# Designing a minibinder against ribose 5-phosphate isomerase B

The target is ribose 5-phosphate isomerase B from Bacteria candidate phyla.

Target sequence: MQKVIIGSDHAGFQTKERIKKELGSEFEFVDVGTHNGDSVDYPIYAEKVGQQVAVTPGVKGVLVCGSGIGVSIAANKVNGIRAALCYNKRSAELARLHNDANVIATVGREETFDDPADVVRVFLKTDFSGEDRHARRVQQIMDIEKRN

Starting binder sequence: GLRNFEGLSPREKRRRKYQIKISNHLDFLVALGATAQKAEARVAAMSPEERAAYEAKLAADGQSPESLVALDRALAERNIRQIEKLLEKLRAL

Structure prediction before any mutation:
């Protein structure tokens, strides 16, 4: 059973709880908040999730907010994090296959996208392909972080 | 709160940065413990048949109840080590 760090702001709270409920038999979620619908600042939770994923090999992170845009930006500010904003199953699959993303940011309130629970499931079940060209580019991403 | 950096000197900003990081590690340890407690309770409530199926599912992934406890312990220890390192940095300010 894979361990997954999950967080959300208030806009993603209900969707985060549904993800944990629907996927909880497949994955062990460690929920760093938020824990209710009260207004909170999403960068706090992006940092909490990113901080744990960055220091724990093999552990993935899930962030749920309104559009997912801001939380993906914030998570990418944490050293070691490759956060992908994914709004459908295909983008979640590619984020893993090609980019070795270790955090998924997904949509909490958008009705025109795939079900966030399905998107997260695809992300968490897809392995990095390991192809040389993709591995090289992932290292180039990390080298940018290291030198800046 | 801790995240208000207005009017702080560089030394005070470093202090606040370390304090925020420590707080995040402590919050994670609480969340990890709560998750582990729920998992223990779920396993304790299993019938012999449910327990056998659960352990077989873990074994298919190369895991055991013991290896999951070891993973939780390793995560906790890693967070404690980070807290200790950050406390040293605070003392040096």
């Amino acid at each position: 059973m894979q361990k997954v760090i999950i967080g959300s702001d208030h806009a993603g709270f209900q969707t985060k709880e549904r993800i944990k409920k629907e996927l909880g038999s497949e994955f062990e979620f460690v929920d760093v908040g938020t824990h209710n619908g009260d207004s909170v600042d999403y960068p706090i939770y992006a940092e909490k999730v990113g901080q744990q994923v960055a220091v724990t090999p093999g552990v993935k992170g899930v962030l749920v907010c309104g559009s997912g845009i801001g939380v993906s930006i914030a998570a990418n500010k944490v050293n070691g994090i490759r956060a992908a904003l994914c709004y459908n199953k295909r983008s979640a699959e590619l984020a893993r296959l090609h980019n070795d993303a270790n955090v998924i940011a997904t949509v909490g309130r958008e009705e025109t996208f795939d079900d966030p629970a399905d998107v997260v499931r695809v992300f968490l079940k897809t392995d990095f392909s390991g192809e040389d060209r993709h591995a090289r580019r992932v290292q180039q991403i990390m080298d940018i972080e290291k030198r800046n | 709160g801790l995240r208000n950096f207005e009017g702080l000197s560089p030394r005070e900003k470093r202090r606040r940065k370390y304090q925020i990081k420590i707080s995040n590690h402590l919050d994670f340890l609480v969340a990890l413990g709560a998750t582990a407690q729920k998992a223990e309770a779920r396993v304790a409530a299993m019938s012999p048949e449910e327990r056998a199926a659960y352990e077989a599912k873990l074994a298919a992934d190369g895991q055991s109840p013991e290896s999951l406890v070891a993973l939780d312990r390793a995560l906790a220890e890693r967070n404690i080590r980070q807290i200790e390192k950050l406390l040293e940095k605070l003392r040096a300010l």

Nothing here rests on measurement; every structure and every effect on binding is a computed prediction.

## Round 1: Phe28His

For this binder, Phe28His is predicted to hinder binding severely. In the starting design, Phe28 on helix 1 rests against target Ile5, Val30 and Gln52. With histidine, no reliable complex emerges. The smaller, more polar ring probably covers the hydrophobic Ile5 and Val30 poorly. The starting design remains the baseline.

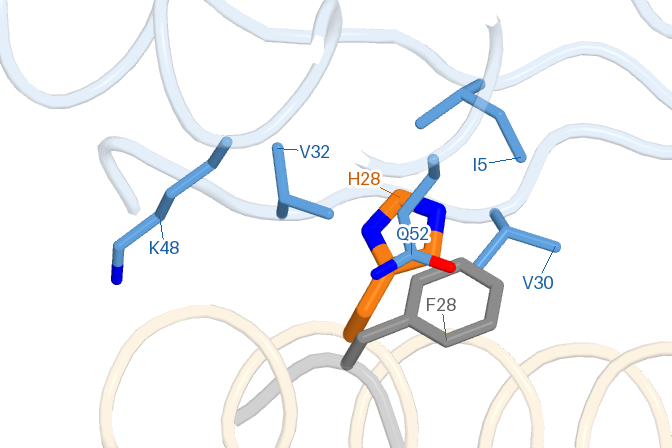
Phe28His laid onto the baseline pose, with the old side chain gray, the new one orange, and target Ile5, Val30 and Gln52 blue. Dashes in these pictures mark polar contacts in a single prediction; the text follows the consensus of the predictions, so the two can differ.

## Round 2: Asn79His/Ile80Arg

For Asn79His/Ile80Arg, predicted binding to the target is much lower. On binder helix 3, Asn79 hydrogen-bonds to target Gln52, while Ile80 has no consistent target partner. The variant cannot be placed with confidence. Histidine may break the hydrogen bond, or arginine may disturb the binder's own packing, but the effects cannot be separated. Neither replacement is kept.

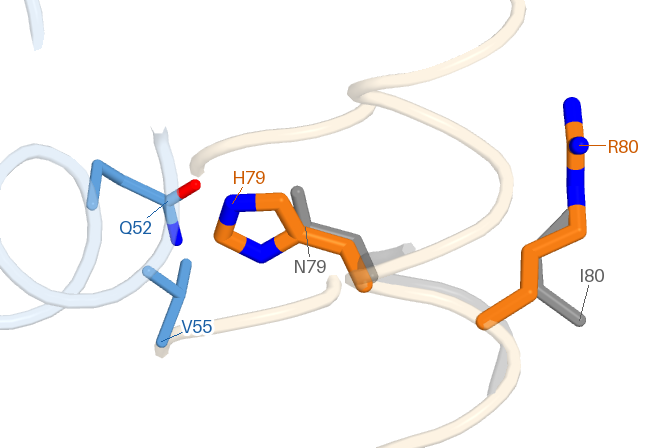
Asn79His/Ile80Arg laid onto the baseline pose beside target Gln52 and Val55.

## Round 3: Ala60Lys/Asp61Glu

The predicted consequence of Ala60Lys/Asp61Glu is a gain in complex formation. On binder helix 2, Asp61 only grazes target Met1, whereas Glu61 hydrogen-bonds to its backbone. Position 60 makes no lasting target contact as alanine or lysine. Glutamate's extra methylene plausibly supplies the necessary reach, although a contribution from Lys60 cannot be excluded. Both replacements enter the baseline.

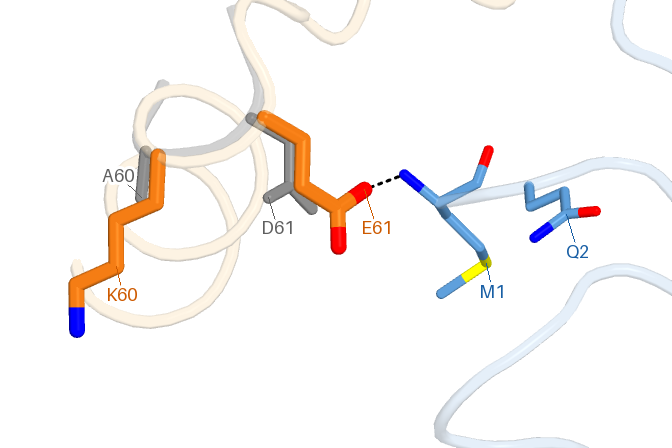
Ala60Lys/Asp61Glu with target Met1 and Gln2.

## Round 4: Asn24Trp/Phe28Leu

Asn24Trp/Phe28Leu is expected to hinder binding greatly. On binder helix 1, Asn24 lies against target Lys48 and hydrogen-bonds to Gln51, one turn from where the binder's Phe28 covers target Ile5, Val30 and Gln52. The variant has no dependable binding geometry. Tryptophan may crowd a polar site and leucine may underfill the phenylalanine's space; either could be responsible. The baseline stands.

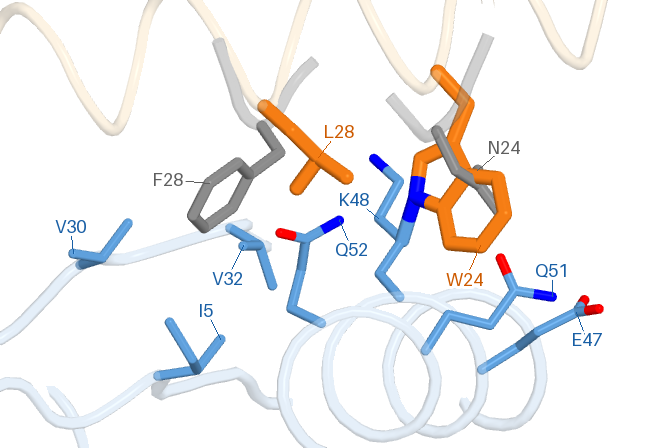
Asn24Trp/Phe28Leu with target Ile5, Val30, Lys48, Gln51 and Gln52.

## Round 5: Ala31Gly

For Ala31Gly, computed binding is far lower. Ala31, on binder helix 1, only brushes target Val30 and Asp31, yet the glycine variant yields no convincing complex. Such light contacts hardly explain the loss. Glycine's flexibility may destabilize the helix, or the methyl group may fill a small gap that matters. Alanine stays.

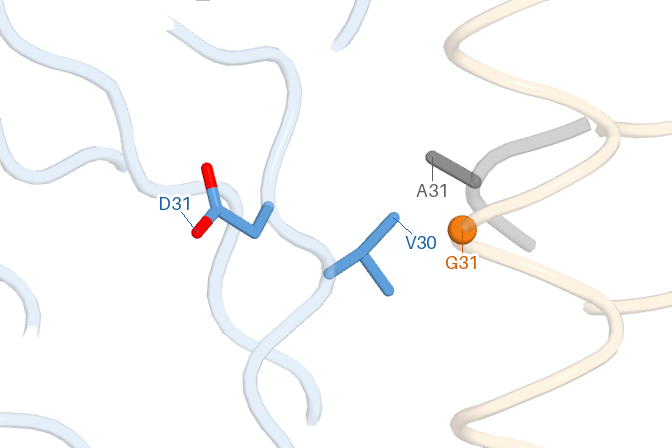
Ala31Gly opposite target Val30 and Asp31.

## Round 6: Ala39Arg

Ala39Arg brings a predicted gain in complex formation. Ala39, on binder helix 1, scarcely reaches target Glu28. Arginine lies against that glutamate and forms a salt bridge with it. It also comes near the positive charge of target Lys3, but the attraction appears to outweigh the repulsion. Arg39 joins the baseline.

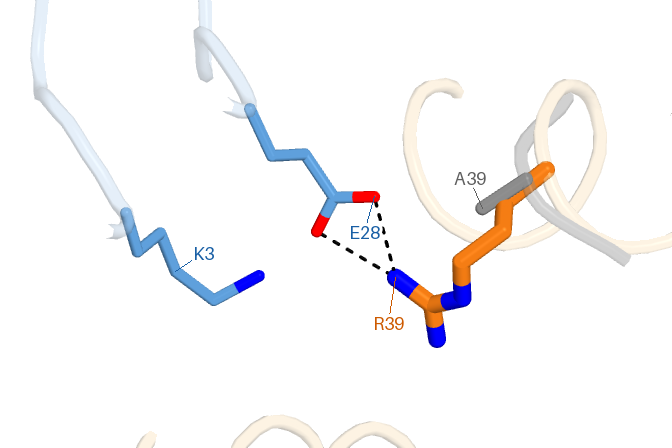
Ala39Arg with target Lys3 and Glu28.

## Round 7: Ala31Val/Asp72Glu

For this binder, Ala31Val/Asp72Glu is predicted to hinder binding sharply. Binder Ala31 sits lightly against target Val30 and Asp31, while Asp72 on helix 3 forms a salt bridge with target Lys3, near the like-charged Glu28. No trustworthy arrangement is found for the variant. Branched valine may fit poorly, or the longer glutamate may upset the charge pairing. Both are discarded without either being singled out.

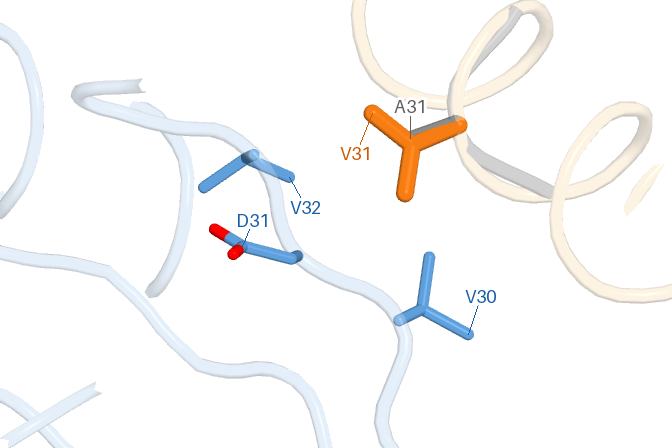
Ala31Val laid onto the baseline pose beside target Val30, Asp31 and Val32.

## Round 8: Asn24Thr

For Asn24Thr, modelled binding to the target is much lower. Binder Asn24 touches target Lys48 and hydrogen-bonds to Gln51; with threonine, the binder's placement becomes uncertain. Polarity alone therefore seems insufficient. The site probably depends on the reach and geometry of the amide, which a hydroxyl on a branched side chain cannot reproduce. Asparagine is retained.

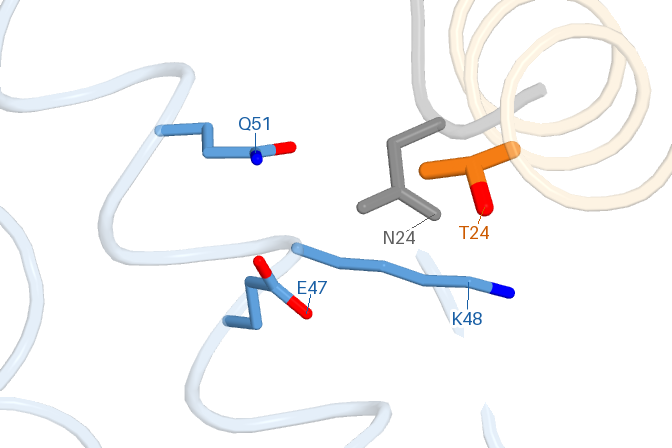
Asn24Thr with target Glu47, Lys48 and Gln51.

## Round 9: Phe28Gln

The computed consequence of Phe28Gln is a large loss in complex formation. A flexible amide replaces the binder ring that covers target Ile5, Val30 and Gln52, and no reliable complex results. Together with the histidine variant, this suggests a need for a large nonpolar surface here. The baseline keeps Phe28.

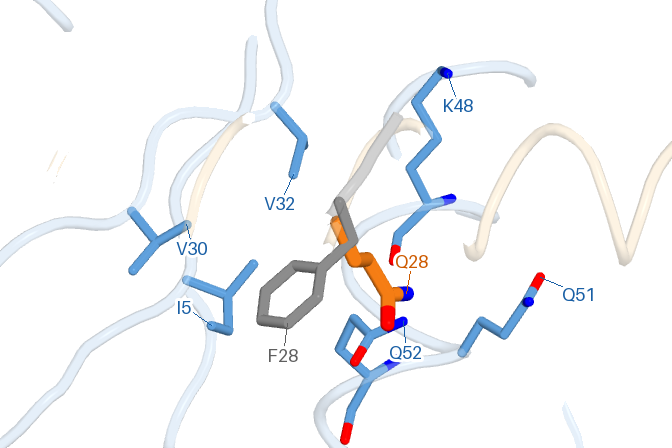
Phe28Gln laid onto the baseline pose among target Ile5, Val30 and Gln52.

## Round 10: His25Phe

His25Phe is predicted to help binding. His25, on binder helix 1, touches and hydrogen-bonds to target Gln51. Phenylalanine gives up that bond but lies across both Gln51 and Val55 of the target.

Nearby, binder Lys21 and Asn24 now press against target Gln51, and Asn24 gains a hydrogen bond to target Lys48, although binder Arg78 loses its packing against target Val55. The nonpolar ring likely suits the valine and seats helix 1 more snugly. Phe25 enters the baseline.

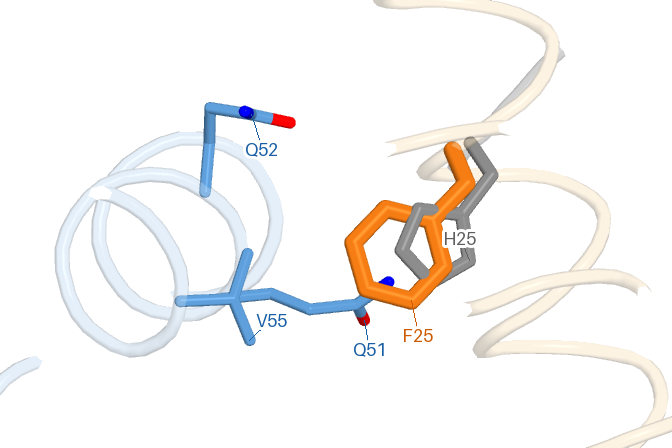
His25Phe with target Gln51, Gln52 and Val55.

## Round 11: Arg39Tyr/Arg78Lys

For Arg39Tyr/Arg78Lys, expected binding is lower. Uncharged Tyr39 only skims target Glu28, so the salt bridge disappears. On binder helix 3, Lys78 preserves arginine's hydrogen bond to the backbone of target Val55 and adds packing there. Elsewhere, binder Leu71 and Gln82 lose their packing against target Lys3 and Val55, respectively. The missing salt bridge is a plausible cause, though it is not tested alone. Both arginines stay.

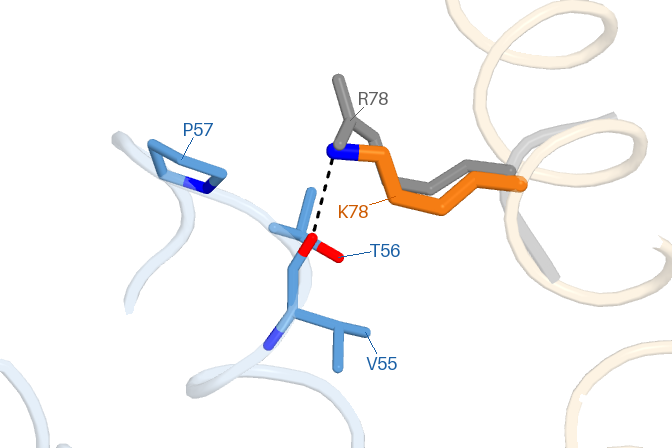
Arg78Lys with target Val55, Thr56 and Pro57.

## Round 12: Asn24Tyr/Gln63Lys

Asn24Tyr/Gln63Lys brings a large predicted loss in complex formation. Binder Asn24 now hydrogen-bonds to both target Lys48 and Gln51, while Gln63, in a binder loop, lies against target Met1 and bonds to its backbone. The variant cannot be positioned reliably. Tyrosine may be too bulky to stand in for the amide, consistent with earlier replacements at 24, but Lys63 could also contribute. The baseline is unchanged.

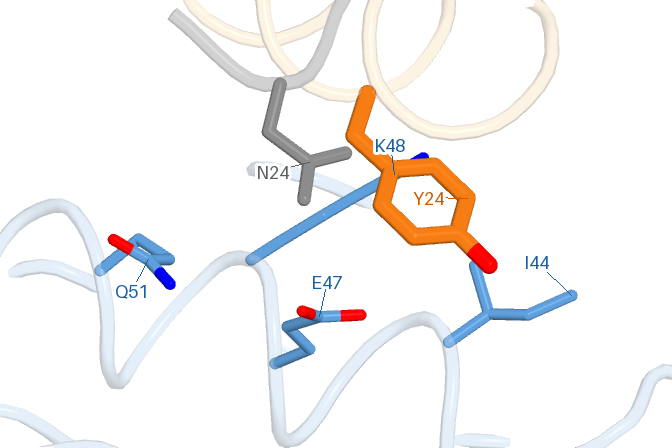
Asn24Tyr with target Ile44, Glu47, Lys48 and Gln51.

## Round 13: Gln82His

For this binder, Gln82His is predicted to be roughly binding-neutral. Either side chain at this helix 3 position rests against target Val55, suggesting that the contact needs only a moderately sized surface. With no clear advantage to histidine, Gln82 is retained.

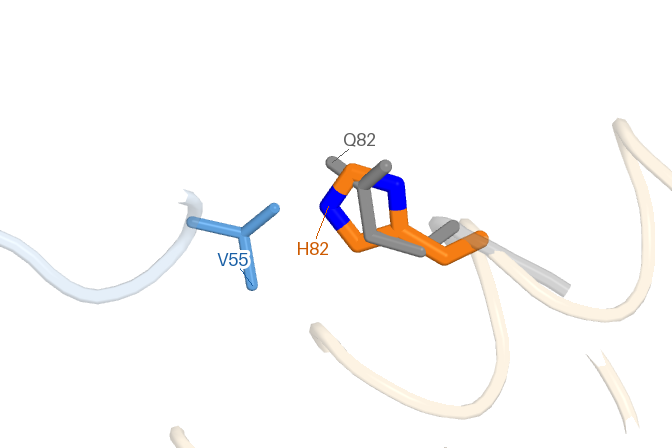
Gln82His beside target Val55.

## Round 14: Phe25Leu/Asp27Glu

For Phe25Leu/Asp27Glu, computed binding is far lower. Leucine loses the ring's contacts with target Gln51 and Val55 and merely grazes Gln52. Glu27, also on binder helix 1, keeps aspartate's salt bridge to target Lys48.

Binder Lys21 loses its packing and backbone hydrogen bond with target Gln51, and binder Asn24 loses its bond to target Lys48. Helix 1 appears to loosen, even as binder Arg78 regains packing against target Val55. Neither replacement is kept.

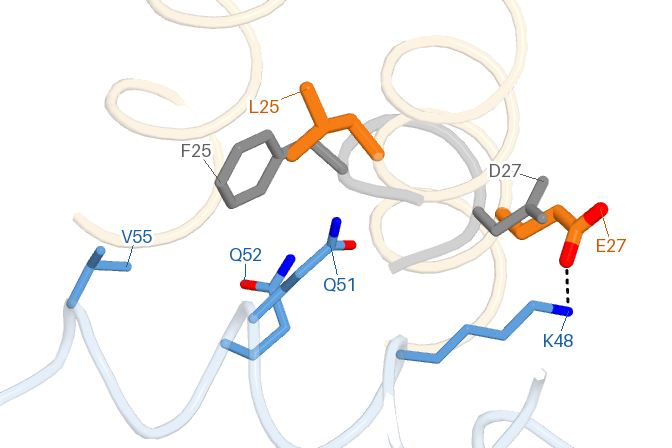
Phe25Leu/Asp27Glu with target Lys48, Gln51, Gln52 and Val55.

## Round 15: Phe25Leu

The predicted consequence of Phe25Leu alone is a loss in complex formation. Leucine again only brushes target Gln52, and binder Lys21 and Asn24 lose the same contacts. Binder Arg78 gains packing against target Val55 and a hydrogen bond to Thr56, without making up the difference. Leucine probably lacks the broad face needed to span target Gln51 and Val55.

The larger loss in round 14 suggests that Asp27Glu does additional harm, at least alongside Leu25, although its intact salt bridge leaves the reason unclear. The baseline keeps Phe25.

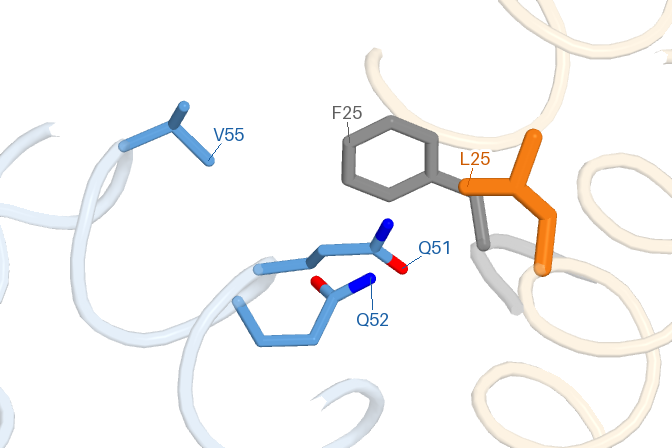
Phe25Leu with target Gln51, Gln52 and Val55.

## The final design and what the target favors

The best design carries His25Phe/Ala39Arg/Ala60Lys/Asp61Glu. It is predicted to bind far better than the starting design, and its interface is modelled with confidence.

Final binder sequence: GLRNFEGLSPREKRRRKYQIKISNFLDFLVALGATAQKREARVAAMSPEERAAYEAKLAKEGQSPESLVALDRALAERNIRQIEKLLEKLRAL

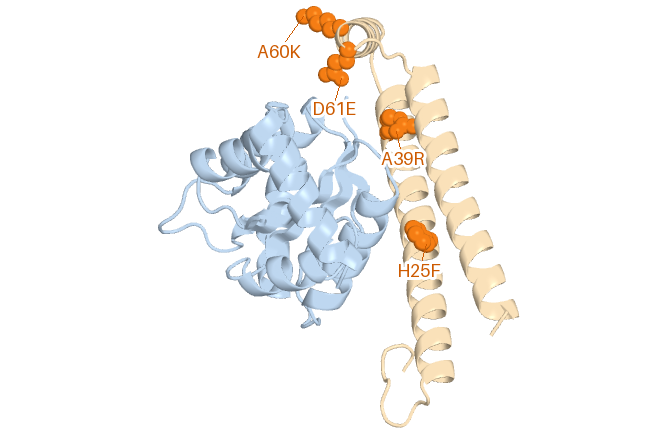
The whole final complex, with the target pale blue, the binder pale orange, and side chains that differ from the start as orange spheres.

The predictions favor an interface centered on binder helix 1. Phenylalanine at 28 covers target Ile5, Val30 and Gln52, and phenylalanine at 25 spans target Gln51 and Val55. Beside them, asparagine at 24 bonds to target Lys48 and Gln51, aspartate at 27 pairs with that lysine, and small, helix-forming alanine suits position 31.

Around this core, the favored design uses long side chains to reach polar partners: binder Arg39 to target Glu28, and binder Glu61 and Gln63 to the backbone of target Met1. On helix 3, it retains Asp72, Arg78 and Asn79 for target Lys3, Val55 and Gln52, respectively, though none is varied alone. Binder position 82 accepts glutamine or histidine.

The predictions argue against polar replacements at binder position 28, leucine at 25, threonine at 24 and glycine at 31. Bulky aromatics at 24, valine at 31, glutamate at 27 and removal of the charge at 39 also look unfavorable, on the weaker evidence of paired replacements.